The target was an ASCH domain-containing protein from Actinomycetes.

Target sequence: MVAVPTDKGPKMRPIRKVLPDTYFFPDADSRRLLRFNKRYYDVVANGTKVTTVRFDDPVTLGPHTFVFEDDAEHRTLDGRVTEVQYHQLDQMTAEQAGLAPGTSVEEFRRGLRSHYPALSDEDEVGVVAFEVA

Starting binder sequence: QRKLTKEEIEAGKNVLRQFAEQEGLSYNEAVSAVKDGIFLAGSRKPGLSKEEQFDIMFENAPILRRLVKENGVSKETFRQVAIEEARRLPKPQ

Co-folded model of the target and the binder:
């Protein structure tokens, strides 16, 4: 693991372990999954939401099936991950998180900690950029 | 739907901890990888229960089969623990 330089040089991302395309299915036609709460289907489908912030959930570049989780059935979209940038939660700016202008990054961090109970201010989160096919 | 003892639950979780350690993952990353495998198994054939999806994933997971054997845990016990751990993962934003 390469430590991220802070304060004095160009920001470098920590090197994260890259998971294979399909961890248990080495079939070349299998696609990786990017899971979302079911409530995000419309905003992802229409291109309004183009980033997601993840904790403790490595994401690789390239083609993905976006899965919108429901208890019984889930919907999917084809897409791809275009970029993953890692930031310490307490150092992440609104721009880095992909927030609309005027959105409070402090409120966003609070929401992330509520969503991820194990997440602390010193932990890294991944800002995942994606697009629908 | 068998109620597992505390010892059985911990043994199943130990399989996941050892999988995480061997693969250089955090515990939740390891559970997430297992959850993805279950989803991928389900996407390949409609109409499968979560248990059936797990079984398909498990047939493609020699690492997990070895760890289950080494920990003296039945496949059925590990299956129940893994599905519950996958359900407990925070839903992504």
């Amino acid at each position: 693991m390469v430590a991220v330089p802070t304060d004095k040089g160009p920001k470098m991302r920590p090197i994260r372990k890259v998971l294979p395309d399909t961890y248990f299915f080495p079939d070349a036609d299998s696609r990786r999954l990017l899971r979302f709460n079911k409530r995000y289907y419309d905003v992802v489908a229409n291109g309004t939401k183009v980033t997601t912030v993840r904790f403790d959930d490595p994401v690789t570049l390239g083609p993905h099936t976006f899965v919108f989780e429901d208890d019984a059935e889930h919907r999917t979209l084809d897409g791809r991950v275009t970029e993953v940038q890692y930031h310490q939660l307490d150092q992440m700016t609104a721009e880095q998180a992909g927030l609309a202008p005027g959105t409070s990054v402090e409120e966003f961090r609070r929401g992330l900690r509520s969503h991820y109970p194990a997440l602390s201010d010193e932990d890294e989160v991944g800002v995942v950029a994606f697009e629908v096919a | 739907q068998r109620k597992l003892t505390k010892e059985e639950i911990e043994a199943g979780k130990n399989v996941l901890r050892q999988f995480a350690e061997q693969e250089g993952l955090s515990y939740n990353e390891a559970v997430s990888a297992v959850k993805d495998g279950i989803f991928l198994a389900g996407s390949r054939k409609p109409g499968l229960s979560k248990e059936e999806q797990f079984d398909i994933m498990f047939e493609n997971a020699p690492i997990l089969r070895r760890l289950v054997k080494e920990n003296g845990v039945s496949k059925e016990t590990f299956r129940q623990v893994a599905i519950e751990e996958a359900r407990r993962l925070p839903k992504p934003q």

Every structure and binding outcome here came from prediction rather than measurement.

## Step 1: positions 32, 40 and 61

Changing the binder's serine 32 to arginine, leucine 40 to tyrosine and alanine 61 to leucine was strongly favorable for predicted binding. In a shifted pose, Arg32 formed a salt bridge with target Asp57, Tyr40 hydrogen-bonded to the target backbone at Leu19 and Arg31, and Leu61 reached target Tyr23. All three entered the working design, their separate contributions unknown.

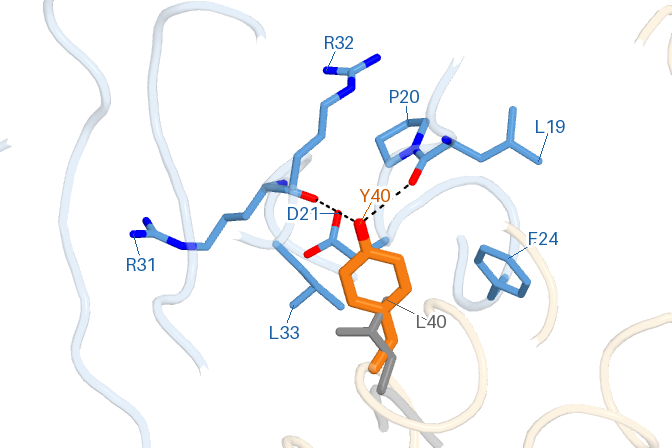
Leucine 40 (gray) to tyrosine (orange), with target residues including Leu19, Phe24 and Arg31 (blue). Dashes in these pictures mark polar contacts in a single prediction; the description keeps to bonds found in a majority of the models.

## Step 2: positions 35 and 57

The binding prediction for lysine 35 to histidine with methionine 57 to histidine was a large loss. Lys35 had paired with target Glu69, and Met57 had rested against target Phe24. Histidine may have replaced neither the charge nor the nonpolar contact, but no reliable pose emerged.

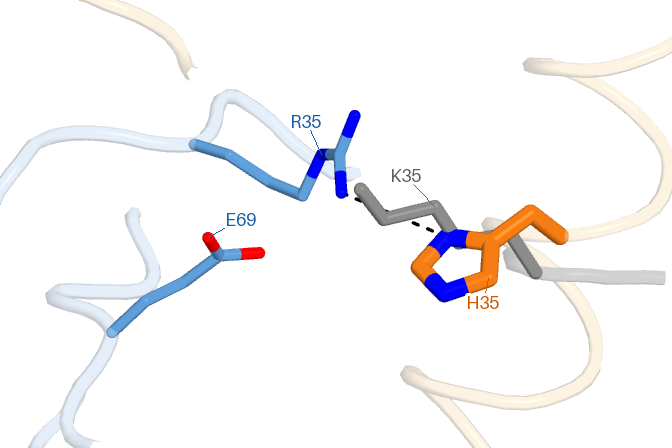
Lysine 35 to histidine, with target Arg35 and Glu69.

## Step 3: positions 41 and 92

Against the working design, alanine 41 to tryptophan with proline 92 to asparagine lost heavily on predicted binding. Trp41 traded target Phe25 for Pro26, while Asn92 left target Phe36 and Glu69 for Arg54. Both made new hydrogen bonds, but the binder shifted, perhaps to accommodate the bulky indole.

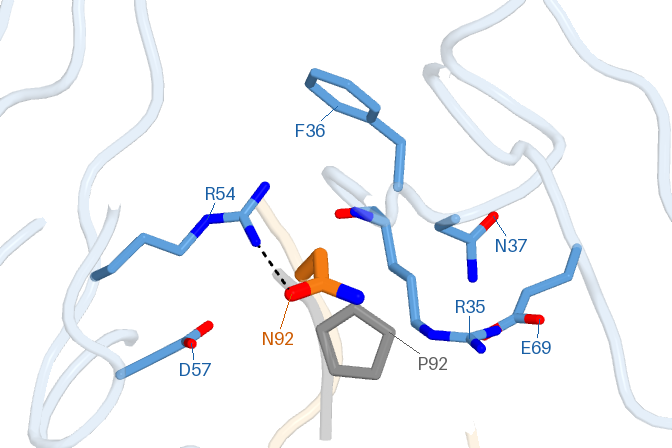
Proline 92 to asparagine, with target Arg35, Phe36, Arg54 and Glu69.

## Step 4: position 26

Serine 26 to threonine had a favorable effect on computed binding and was kept. Both residues only grazed target Pro14, so local contacts did not explain the gain.

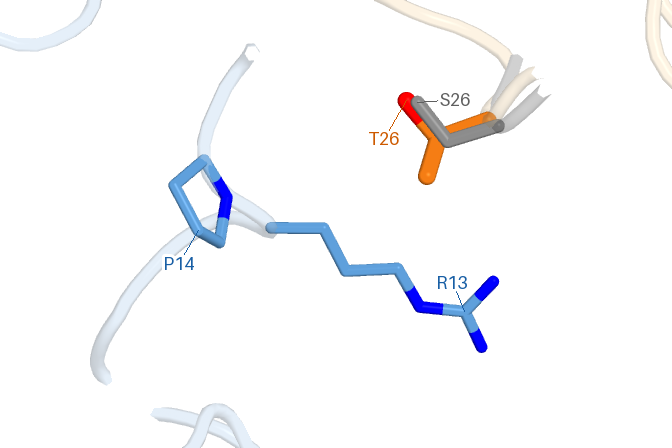
Serine 26 to threonine, with target Arg13 and Pro14.

## Step 5: position 39

For phenylalanine 39 to isoleucine, the binding prediction was a large loss. The ring had lain against target Leu33, Arg35, Val67, Glu69 and His74. Without it the binder could not be placed reliably, suggesting that this design depended on that broad contact.

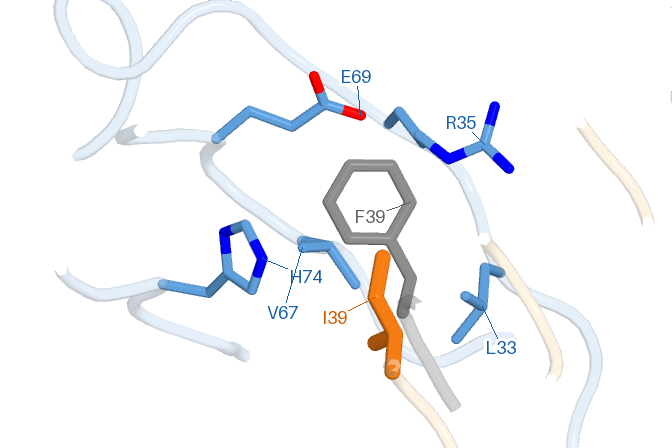
Phenylalanine 39 to isoleucine, with target Leu33, Val67 and His74.

## Step 6: positions 32 and 40

Arginine 32 to aspartate with tyrosine 40 to leucine trailed the working design in expected binding. Asp32 exchanged the salt bridge with target Asp57 for bridges with target Arg16 and Arg35. Leu40, lacking a hydroxyl, lost tyrosine's hydrogen bonds to the target backbone.

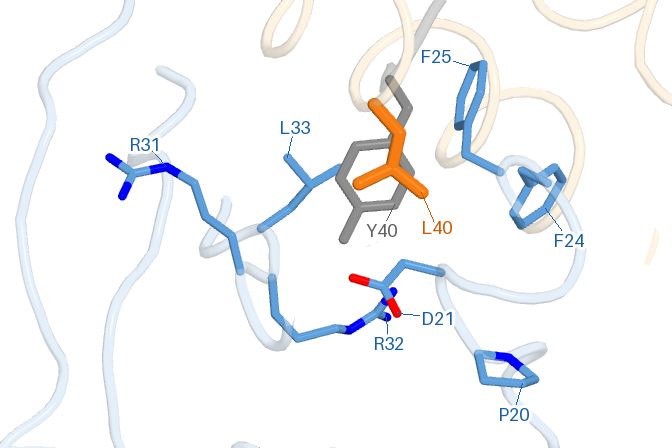
Tyrosine 40 to leucine, with target Phe24, Phe25, Arg31 and Leu33.

## Step 7: positions 29, 32 and 39

Glutamate 29 to glutamine, arginine 32 to serine and phenylalanine 39 to isoleucine together favored predicted binding and were carried forward. Gln29 hydrogen-bonded to target Asp56, and Ser32 replaced a like-charge encounter with target Arg35 by a hydrogen bond. Ile39 kept most of the ring's partners. Better electrostatics may have offset a substitution that had been costly alone.

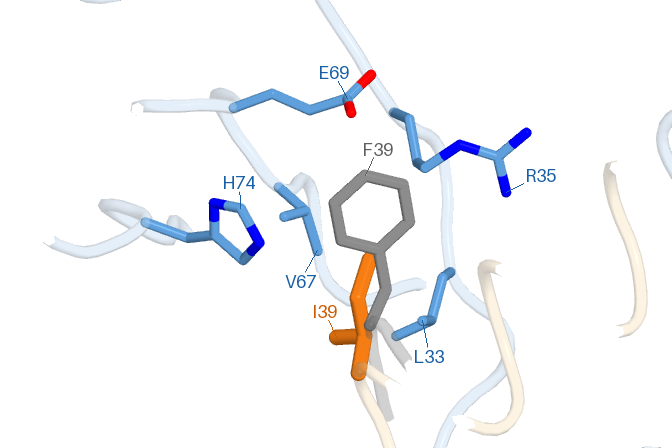
Phenylalanine 39 to isoleucine, with target Leu33, Arg35, Val67 and His74.

## Step 8: position 34

The computed result for valine 34 to arginine was a large loss of binding. Valine had only brushed target Phe24, arginine found no lasting target partner, and the pose moved. A long, charged side chain may have disturbed the binder's own packing.

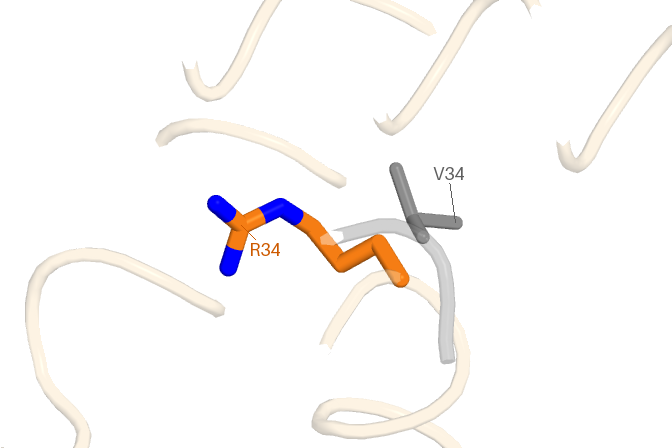
Valine 34 to arginine, with no target residue close enough to draw.

## Step 9: positions 29, 40 and 91

Glutamine 29 to arginine, tyrosine 40 to threonine and lysine 91 to isoleucine roughly tied with the working design on predicted binding and were not adopted. Arg29 paired with target Asp57 but approached the target's like-charged Arg35. Thr40 touched only target Phe25, while Ile91 preserved a backbone hydrogen bond to target His115. Gains and losses may have cancelled.

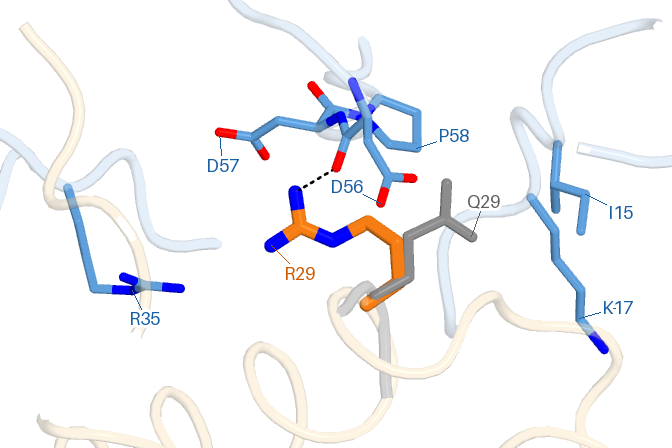
Glutamine 29 to arginine, with target Arg35, Asp56 and Asp57.

## Step 10: positions 24, 56 and 60

Glycine 24 to glutamine, isoleucine 56 to methionine and asparagine 60 to leucine were about neutral for modelled binding and were set aside. Position 24 stayed peripheral, and the other two still met target Phe25, a ring compatible with either new nonpolar side chain.

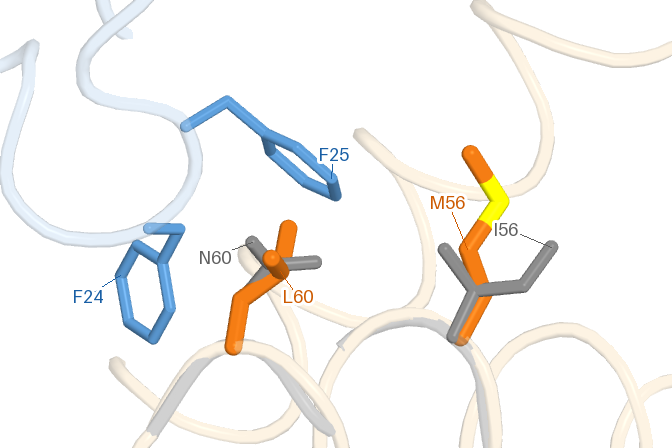
Asparagine 60 to leucine and isoleucine 56 to methionine, with target Phe24 and Phe25.

## Step 11: positions 19, 34 and 44

The binding prediction for phenylalanine 19 to lysine, valine 34 to phenylalanine and arginine 44 to glutamate was a large loss. The pose shifted, and none of the new residues held contact with the target. Phe19 had met target Tyr23, and Arg44 had bridged to target Asp27, which glutamate would tend to repel.

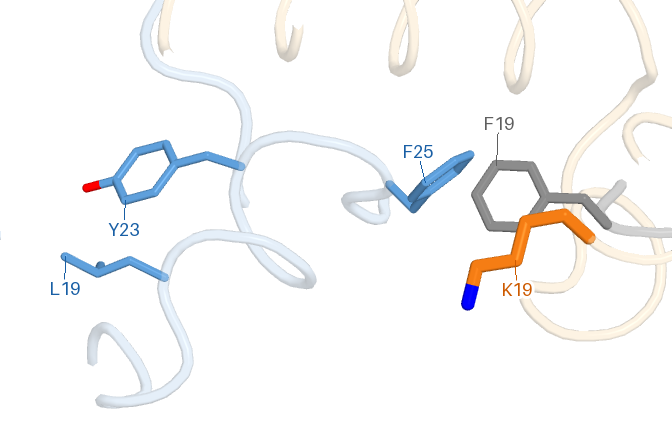
Phenylalanine 19 to lysine, with target Leu19, Tyr23 and Phe25.

## Step 12: positions 29, 32 and 35

Glutamine 29 to glutamate, serine 32 to glutamine and lysine 35 to arginine fell far behind the working design in predicted binding. No dependable pose remained. Glu29 may have repelled target Asp56, and the larger Gln32 and Arg35 may have upset the earlier bonds to target Arg35 and Glu69.

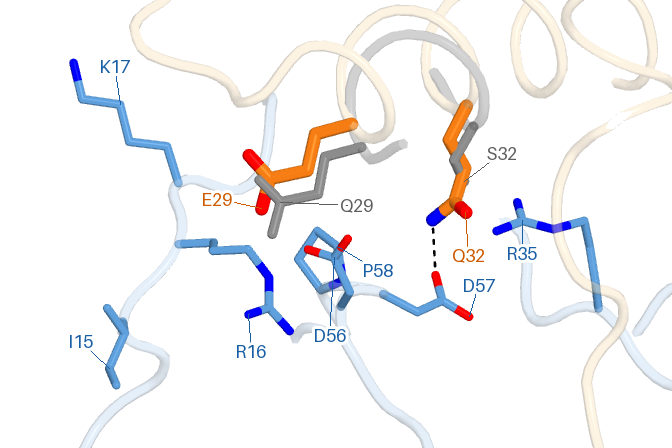
Glutamine 29 to glutamate and serine 32 to glutamine, with target Arg35, Asp56 and Asp57.

## Step 13: positions 19 and 35

Phenylalanine 19 to lysine with lysine 35 to tyrosine was strongly unfavorable for computed binding. The substitutions removed an aromatic partner for target Tyr23 and a countercharge for target Glu69, and the binder's placement became uncertain.

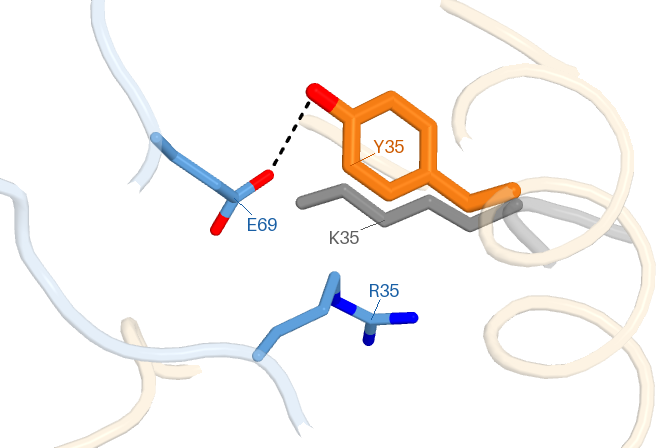
Lysine 35 to tyrosine, with target Arg35 and Glu69.

## Step 14: positions 19 and 61

For phenylalanine 19 to methionine with leucine 61 to asparagine, predicted binding was essentially unchanged, and neither was kept. Met19 still lay against target Tyr23, apparently an adequate nonpolar stand-in. Asn61 retained contact with target Phe24 and hydrogen-bonded to the backbone of target Tyr23.

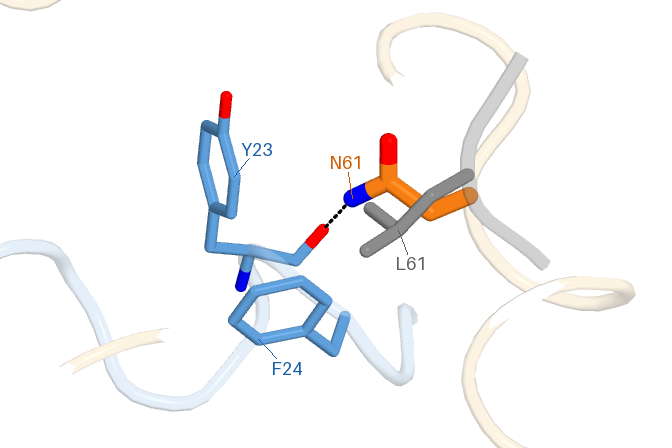
Leucine 61 to asparagine, with target Tyr23 and Phe24.

## Step 15: positions 33, 35 and 39

Against the working design, alanine 33 to phenylalanine, lysine 35 to tyrosine and isoleucine 39 to histidine lost heavily on expected binding. Phe33 gained packing around target Tyr23 and Phe24. However, Tyr35 reduced the salt bridge with target Glu69 to a hydrogen bond, and the more polar His39 lost target Arg35 and Val67.

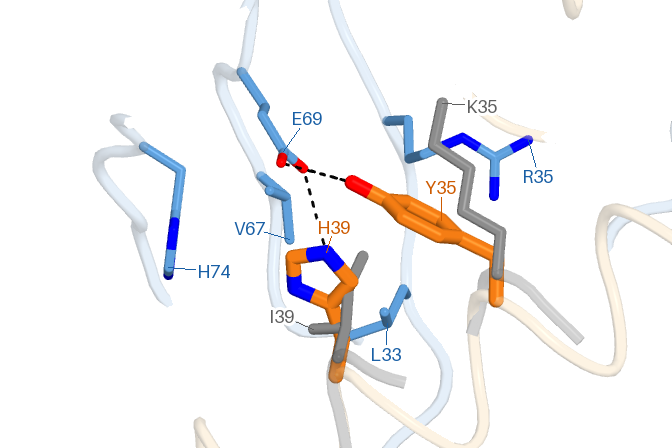
Isoleucine 39 to histidine and lysine 35 to tyrosine, with target Arg35, Val67 and Glu69.

## Step 16: positions 39, 60 and 91

Isoleucine 39 to leucine, asparagine 60 to aspartate and lysine 91 to methionine were unfavorable for modelled binding. Leu39 kept only target Arg35, suggesting that side-chain shape mattered. Asp60 left target Phe25, and Met91 lost the backbone hydrogen bond to target His115.

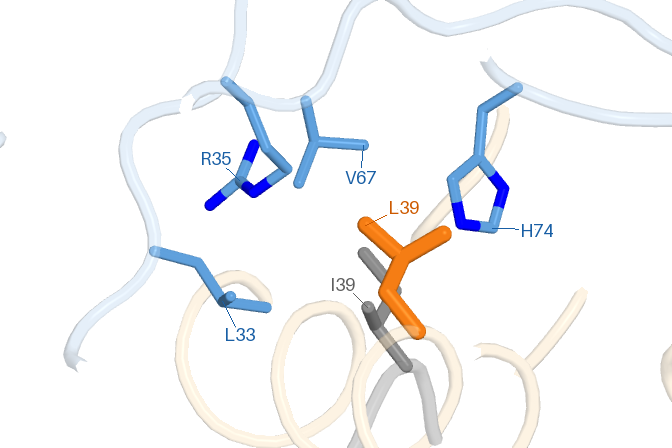
Isoleucine 39 to leucine, with target Leu33, Arg35, Val67 and His74.

## Step 17: positions 23 and 60

The binding prediction for glutamate 23 to arginine with asparagine 60 to tyrosine was a loss. Arg23 touched target Asp21 but gave up hydrogen bonds to target Lys17 and Tyr23. Added packing between Tyr60 and target Phe24 apparently did not compensate.

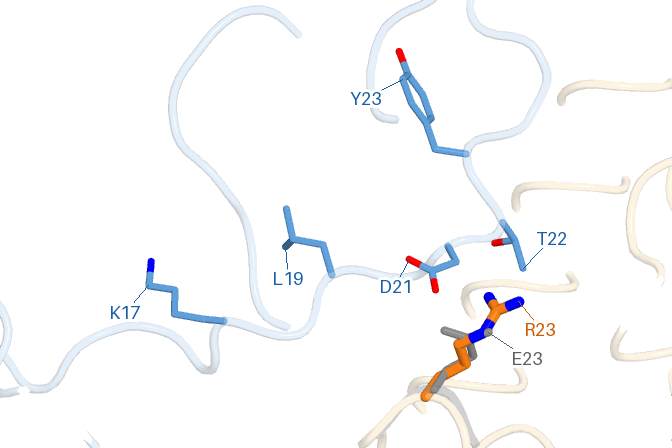
Glutamate 23 to arginine, with target Lys17, Asp21 and Tyr23.

## Step 18: positions 40 and 43

Tyrosine 40 to threonine with serine 43 to leucine beat the working design on predicted binding, and both were kept. Thr40 retained only target Phe25, but Leu43 reached target Thr76, where serine had made no lasting contact. The new packing may have helped, although neither substitution was tested alone.

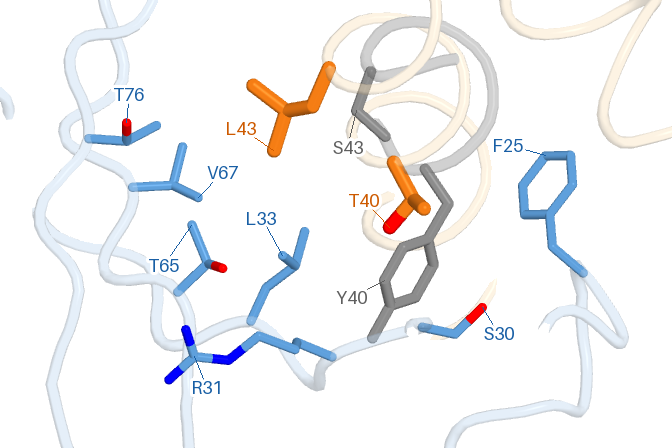
Tyrosine 40 to threonine and serine 43 to leucine, with target Phe25, Leu33 and Thr76.

## What the predictions favored

The best design carried Thr26, Gln29, Ile39, Thr40, Leu43 and Leu61, and was predicted to bind far better than the start.

Final binder sequence: QRKLTKEEIEAGKNVLRQFAEQEGLTYNQAVSAVKDGIITAGLRKPGLSKEEQFDIMFENLPILRRLVKENGVSKETFRQVAIEEARRLPKPQ

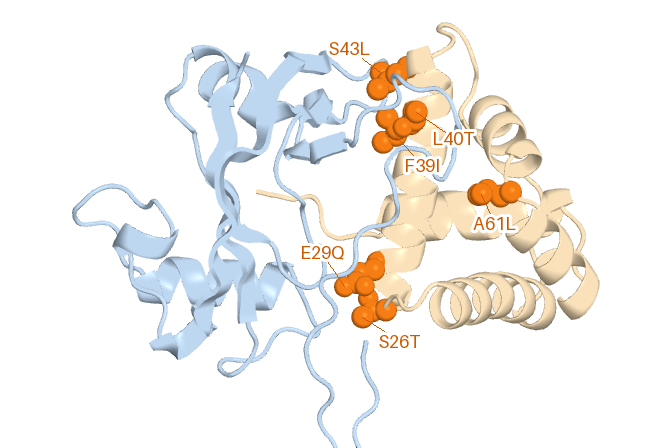
The final complex, with the target pale blue, the binder pale orange and side chains that differ from the start as orange spheres.

The predictions favored nonpolar packing around target Tyr23, Phe24 and Phe25, supplied by binder residues including Phe19, Ile56, Met57 and Leu61. Against the target's strands, they favored Ile39, when accompanied by neutral, polar Gln29 and small Ser32, and Leu43 together with Thr40. Binder Lys35, Asp36 and Arg44 provided countercharges for target Glu69, Arg35 and Asp27, respectively, while binder Glu23, Thr26 and residues 91 to 93 added hydrogen bonds.

Arginine at binder position 34 was disfavored on its own. The other warnings came from combined substitutions and were less certain: replacing Lys35, reversing the charge at 23 or 44, or placing lysine at 19, leucine or histidine at 39, or tryptophan at 41.